# Fitting a minibinder to a DUF551 protein

The starting design was a 69-residue minibinder that laid two helices and their connecting loop against a DUF551 domain-containing protein from Caudoviricetes. Nothing was measured at the bench: every structure and outcome described here is a computed prediction.

Target sequence: MTTPDQEEREMTDNRLRVAAETLLQYNGVDPMTSNLVVGLIFDKFDVTEKPEPPAPFGTIRVEASSNGRSINVFISNGDGTWVQIFHDKGYGEGHLDWCAPWDDLPPGKEEVFRP

Starting binder: SREAIEALKRKHARNVKIFESFLDRAKELLAKGEAPEFMTPEFYEALRESYLREKRKMDRIIEYLEANQ

The predicted pose of the binder on its target:
């Protein structure tokens, strides 16, 4: 019986297994041996990906609106939080808009500046 | 409802903390000459003014909701 959370964890584990096998093969280990070694390691240890450090203060990521006339701008606070600025270039003049800040920025934003 | 108002107040307080932390850090870096190039004093002031405007709006919304509870 598999729940949505269990399915997501299984997908993550599979991605990590493939990544580990790929690293071994990059270093000259044949595919069969790579699969065996990774299998033994993952059976014995809880393997997780290292968390990424927070983006430095002033890192900028952007998201364009579907109409191409607006840009959401996100600036890193340096501690894992982000402030969001909306800049509308539509029929009105562009302006700074204040939006609620983020504890975690959703994936898919393009990074356009890093200090 | 009272629970909804209190949840809004908690969310607002957390947002204020994050934004003020960001502005304080930007101001500190500007004073040291260590701010990112895009973070000019003029841009900092524009962000600060925008924040204060939005904070006042939410403060008034909360005040209205409490008065009409």

On the binder's first helix, Phe22 sat among the target's Phe57, Ile75, Asn77 and Val83. Its neighbours Asn15, Ile18 and Phe19 gathered around target Pro101, and Arg14 formed a salt bridge with target Asp103. The loop placed Pro36 and Phe38 against target Phe113, while the second helix covered the target's Ile85, Leu96 and Trp98.

## The inward faces of the helices

The first trial, A26L in the first helix, was predicted to weaken binding. Both alanine and leucine only grazed target Phe57, so the extra bulk bought little. Binder Phe43 gained a contact with target Ile85, but packing was lost elsewhere at the target's Phe57, Gly58 and Trp98. Alanine stayed.

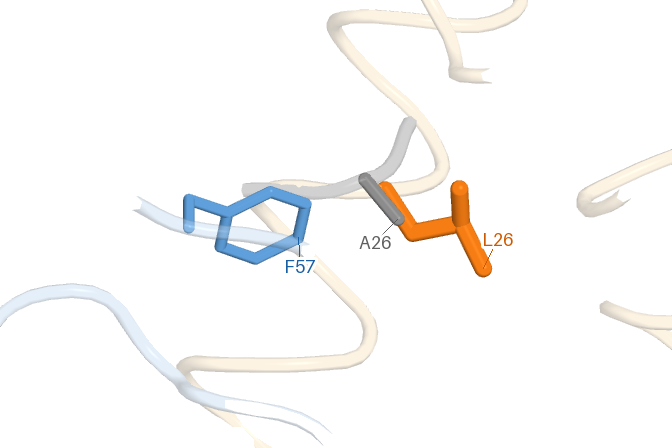
A26L beside target Phe57, with the old side chain in gray, the new one in orange and the target in blue. Throughout, dashed lines are the polar contacts of just the one model drawn; the discussion ignores those that don't recur across predictions.

With F43E in the second helix, predicted affinity decreased sharply. Phe43 had rested on target Leu96, and the variant could not be placed reliably. A charged carboxylate probably suited this greasy surface poorly, and the substitution was dropped.

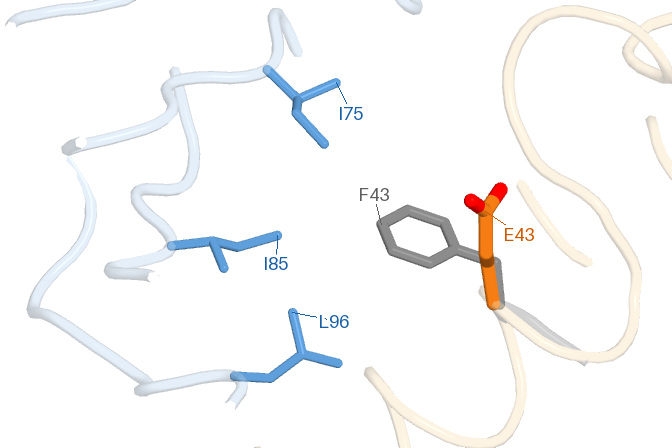
F43E near target Ile75, Ile85 and Leu96, with the variant overlaid on the earlier pose.

F19Y and K27E, both in the first helix, left predicted binding about the same and were not kept. Tyr19 still met the target's Val83, Trp98 and Pro101, but traded packing on Cys99 and Ala100 for a hydrogen bond to the Cys99 backbone, perhaps an even exchange. Binder position 27 had no lasting contact with either charge.

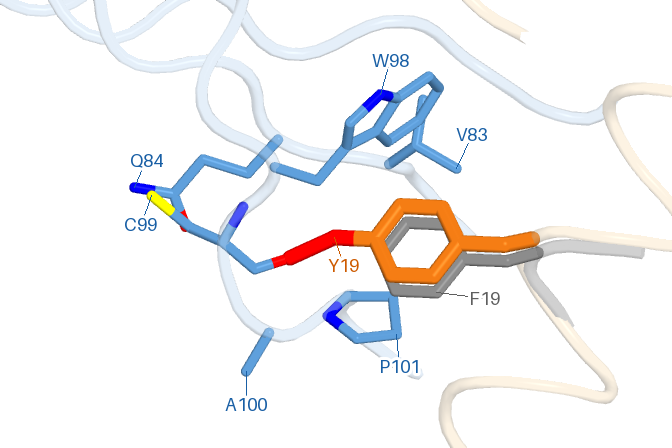
F19Y among target Val83, Trp98, Cys99 and Pro101.

Pairing F22Y in the first helix with E54R in the second reduced predicted binding. Phe22 had occupied a largely nonpolar site, and Glu54 had leaned on target Trp98. Burying a hydroxyl may have been costly, but the variant's placement was uncertain and neither substitution was tested alone.

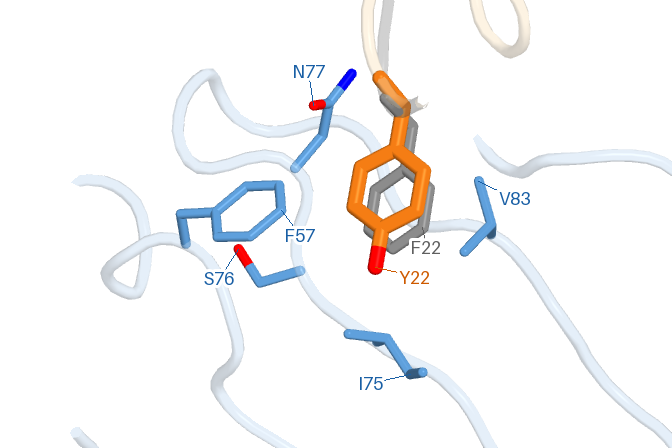
F22Y overlaid on the earlier pose, among target Phe57, Ile75, Asn77 and Val83.

The modelled interface deteriorated greatly with F22M and Y51R. These removed aromatic rings from both helices, one beside target Phe57 and Ile75 and the other against target Trp98. No dependable pose emerged to show which loss mattered, and the starting design remained the best design so far.

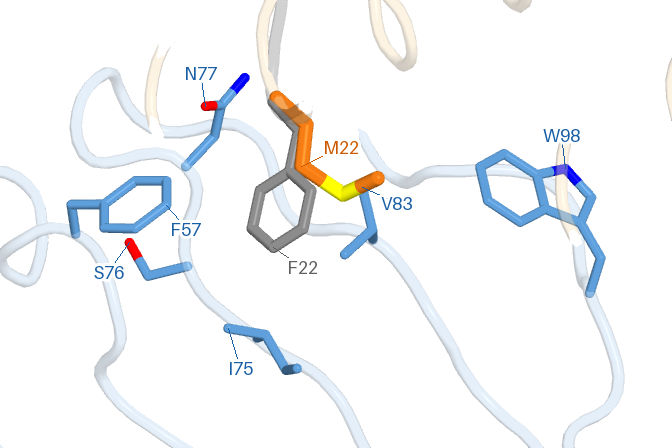
F22M overlaid on the earlier pose, near target Phe57, Ile75, Val83 and Trp98.

## The loop beside target Gly58

F38Y, in the binder's loop, was predicted to strengthen binding. The ring kept its packing on the target's Gly58, Ile60 and Phe113, gave up Ile75, and gained a hydrogen bond to the Gly58 backbone. Binder Phe43 took over the Ile75 contact, and Met39 settled against target Phe57. Tyrosine likely suited the site because it could satisfy a backbone polar group while still packing as an aromatic. The substitution was carried forward.

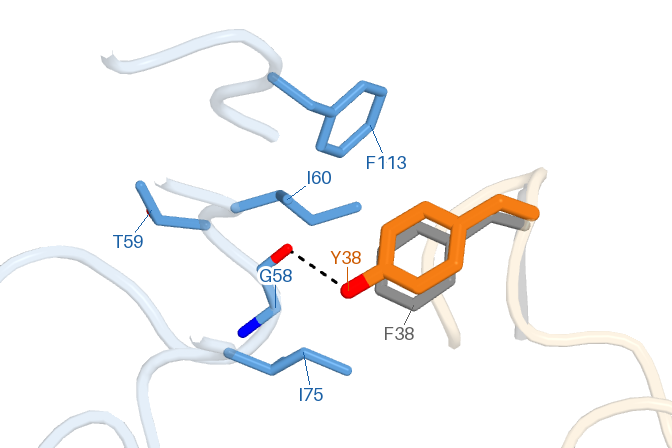
F38Y with target Gly58, Ile60, Ile75 and Phe113.

## Around target Trp98 and Phe57

L29K in the first helix and Y51F in the second left predicted affinity essentially unchanged. Lys29 lay against target Phe57 as leucine had, presumably using its hydrocarbon stem. Phe51 reached target Trp98, which Tyr51 no longer touched steadily in the best design so far. Neither substitution was retained.

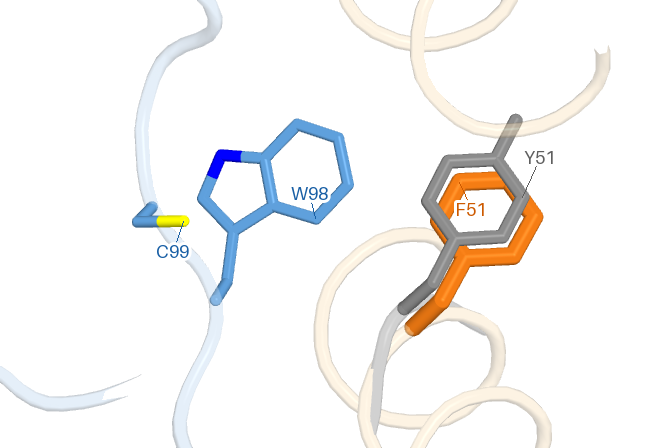
Y51F beside target Trp98 and Cys99.

Reversing a charge on the second helix with E54K also made no appreciable difference to predicted binding. Lysine preserved the packing on target Trp98 and added a salt bridge to target Asp97. Exposed salt bridges compete with water, which may be why this one counted for little. The variant was set aside.

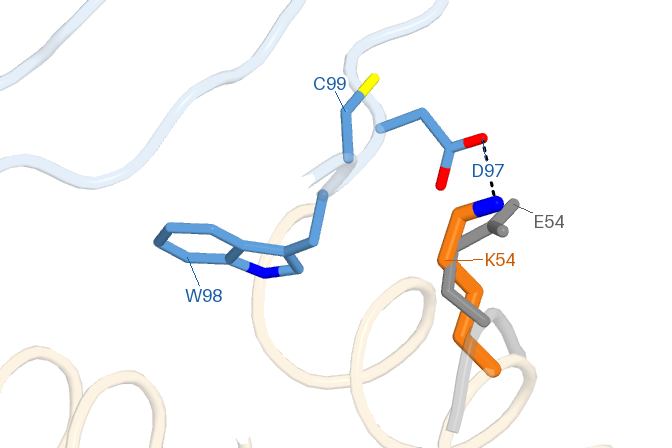
E54K beside target Asp97 and Trp98.

When E54K was combined with F19A in the first helix, predicted affinity increased. Phe19 had by then been touching only target Val83, whereas Ala19 met target Trp98. Lys54 paired with target Asp97 and hydrogen-bonded to the Trp98 backbone. Binder Leu47 also reached Trp98, and Ser50 moved its hydrogen bond from the backbone of target Leu96 to that of Trp98.

Since E54K alone had been neutral, alanine made the difference in this background, possibly by leaving room for the second helix to close around Trp98. Both substitutions were kept.

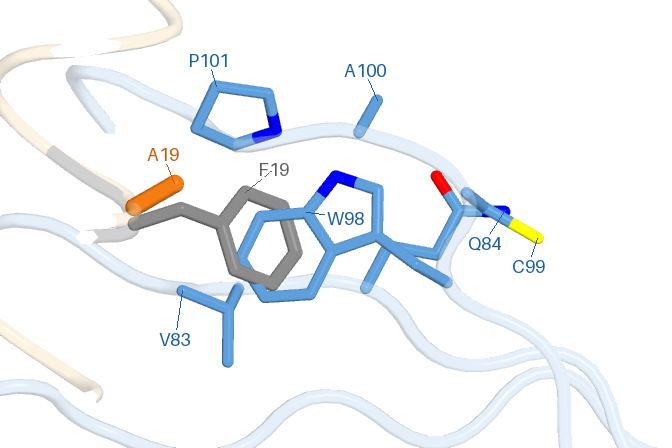
F19A among target Val83, Trp98 and Pro101.

The modelled interface improved with R25K in the first helix and L47Y in the second. Lys25 retained arginine's contact with target Phe57, adding a salt bridge to target Asp79 and a hydrogen bond to the backbone of target Asn77, a residue that binder Ser21 now bonded to as well. Tyr47 kept leucine's contacts with the target's Ile85 and Trp98, exchanged Leu96 for Val83, and hydrogen-bonded to Trp98. Each substitution added polar bonding alongside packing, so either could have supplied the gain. Both joined the best design so far.

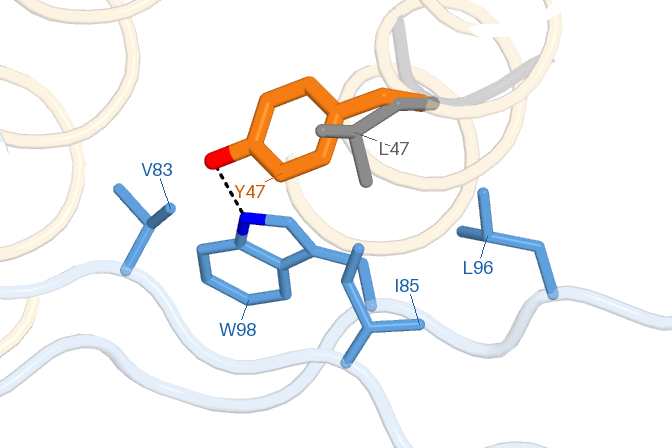
L47Y among target Val83, Ile85, Leu96 and Trp98.

## Loop position 39 and the flanking helices

A4E, early in the first helix, together with M39I in the loop greatly reduced predicted binding. Position 4 made no lasting contact before or after, and Ile39 touched target Phe57 as methionine had. The binder shifted, however, and its first helix lost packing on the target's Trp98, Pro101 and Asp103. The pair was discarded.

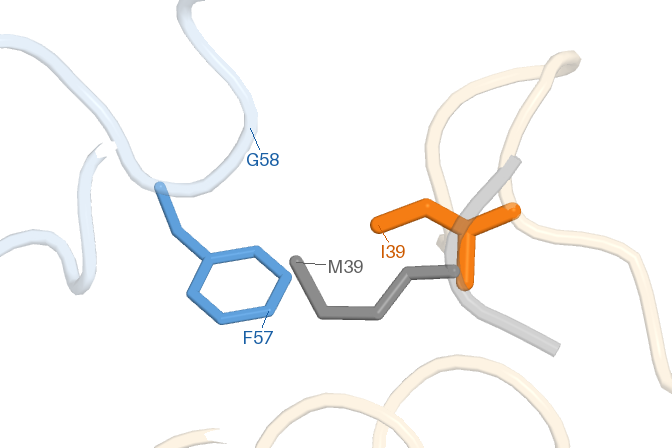
M39I, made alongside A4E, near target Phe57 and Gly58.

I18L and Y51R, one on each helix, were predicted to weaken binding severely and were also dropped. Leu18 held on to target Thr81 but lost Pro101, while Arg51 gave up the tyrosine's packing on target Trp98. Binder Ala19 lost Trp98 too, and the hydrogen bonds from Ser21 and Tyr47 disappeared, suggesting that the disturbance spread across the interface.

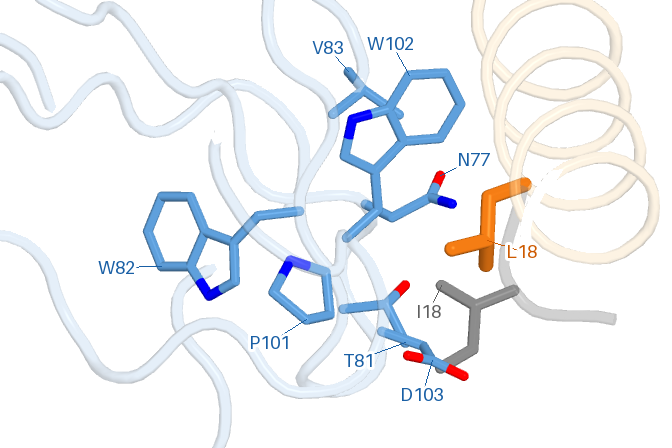
I18L near target Thr81, Val83 and Pro101.

M39I on its own caused a large decrease in predicted affinity. The contact with target Phe57 survived, but binder Phe22 lost target Asn77, and Lys54 lost its bond to the target's Trp98 backbone. In this setting, a stiffer, branched side chain may have altered how the helices sat. Methionine stayed.

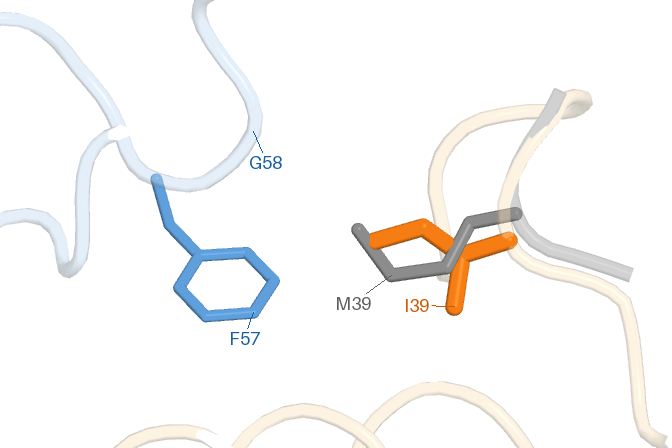
M39I alone, near target Phe57 and Gly58.

Predicted binding was reduced by A46R in the second helix, so it was not adopted. Alanine had only brushed target Leu96, and arginine found no stable partner. The contacts did not explain the loss.

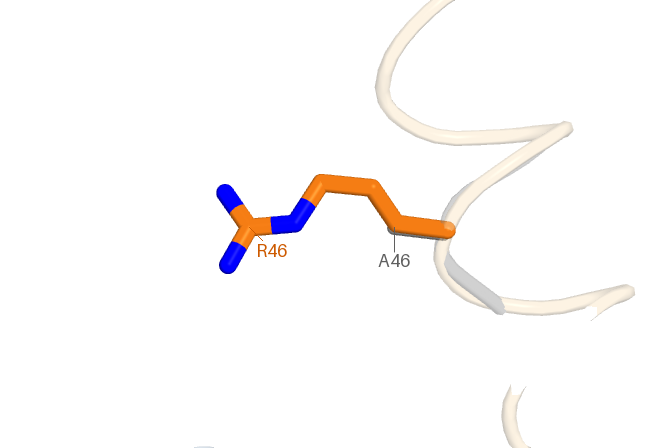
A46R with the old binder overlaid on the new pose and no target residue near enough to draw.

With P36L in the loop and K54I in the second helix, the modelled interface deteriorated badly. Pro36 had rested on target Phe113, and Lys54 had made polar bonds to the target's Asp97 and Trp98 that an isoleucine side chain cannot form. Losing those bonds or proline's rigidity could have been responsible, but the rejected variant had no reliable pose to inspect.

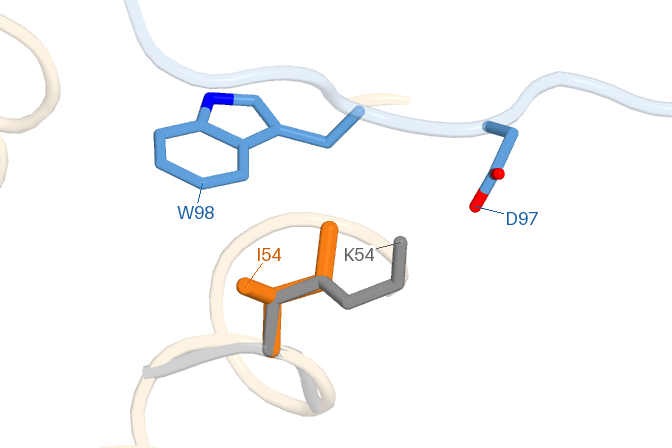
K54I overlaid on the earlier pose, beside target Asp97 and Trp98.

Combining M39I with L29Q in the first helix left predicted binding roughly unchanged. Both positions touched target Phe57 before and after. Glutamine apparently offset the cost of Ile39, although the contacts did not reveal how. The pair was not carried forward.

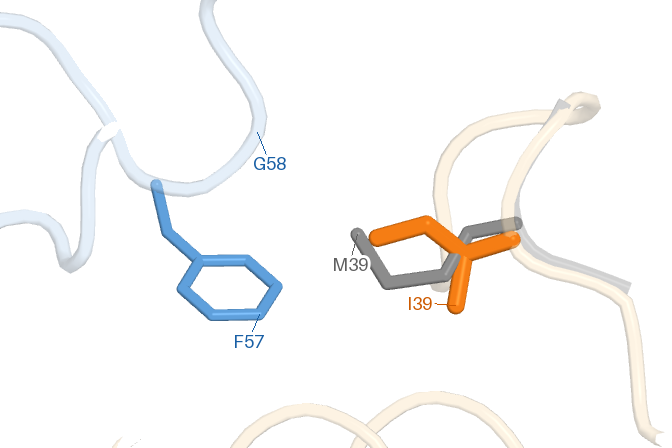
M39I, made alongside L29Q, near target Phe57 and Gly58.

## Along the first helix

Predicted affinity fell steeply with K25H. Histidine still lay against target Phe57 but lost the salt bridge to Asp79 and the hydrogen bond to the Asn77 backbone. Shorter and mostly uncharged, it probably could not replace lysine's amine, and a new contact between binder Ser50 and target Asp97 did not compensate. Lysine stayed.

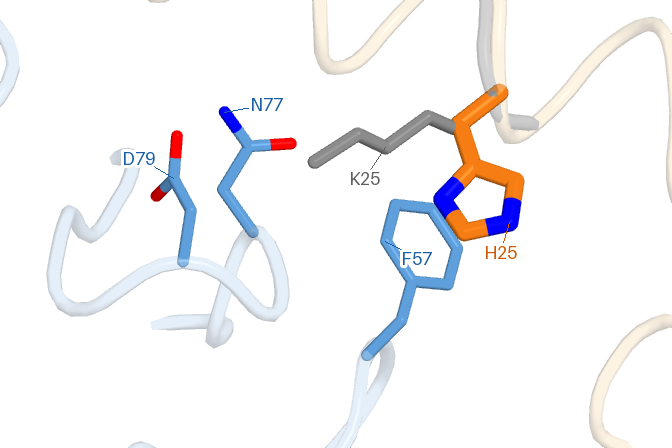
K25H with target Phe57, Asn77 and Asp79.

K11Q with L29F was predicted to weaken binding greatly. Lys11 had only skimmed target Pro101, while Leu29 had sat against target Phe57. A larger ring might have crowded that spot, but the variant's position was too uncertain to tell, and neither substitution was kept.

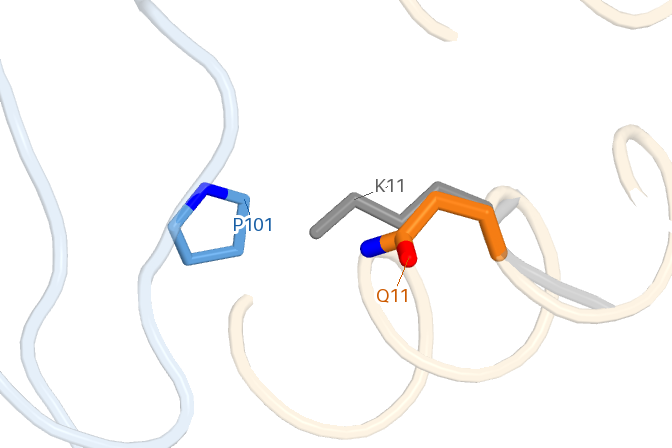
K11Q overlaid on the earlier pose, near target Pro101.

R14Y with A26I reduced predicted binding by a wide margin and was likewise discarded. The pair removed the charge that had met target Asp103 and added bulk where alanine had grazed target Phe57. Either could have hurt, and the model gave no trustworthy placement.

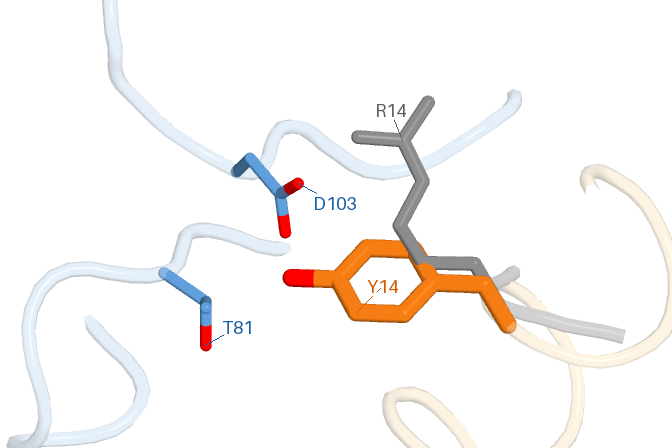
R14Y overlaid on the earlier pose, near target Thr81 and Asp103.

## The whole interface

The best design overall carried F19A, R25K, F38Y, L47Y and E54K. Its predicted binding was greatly improved over the start, and its interface was modelled with confidence.

Final binder: SREAIEALKRKHARNVKIAESFLDKAKELLAKGEAPEYMTPEFYEAYRESYLRKKRKMDRIIEYLEANQ

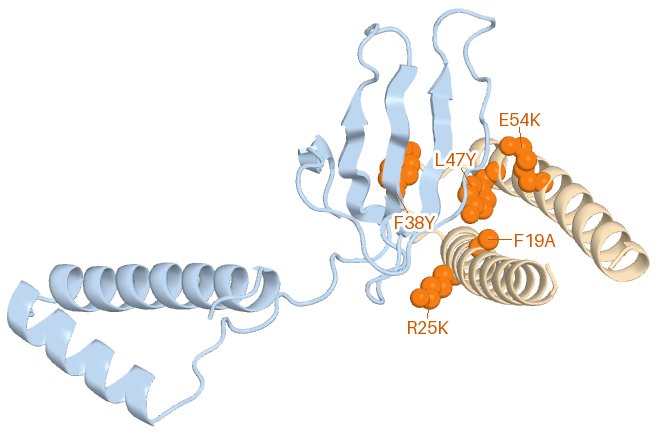
The final complex, with the target in pale blue, the binder in pale orange and the side chains that differ from the start as orange spheres.

The predictions favored a binder with an aromatic centre: Phe22 and Phe43 over the target's nonpolar patch around Ile75, and a ring at position 51, either tyrosine or phenylalanine, beside target Trp98. They preferred tyrosine at 38, where it bonded to the target's Gly58 backbone. Tyr47, introduced with Lys25, similarly combined packing with a hydrogen bond at Trp98, and a small Ala19 helped when Lys54 was present.

Around that centre, the models favored positive side chains facing the target's aspartates: Arg14 at Asp103, Lys25 at Asp79 and Lys54 at Asp97. The evidence was clearest for Lys25, while Lys54 alone brought no gain.

The predictions argued against glutamate at binder position 43, histidine at 25, arginine at 46 and added bulk at 26, and against isoleucine at 39 unless Gln29 accompanied it. Replacing Arg14, Ile18, Phe22 or Pro36, or introducing Phe29, Arg51 or Ile54, also fared poorly, though only paired substitutions supported those cautions.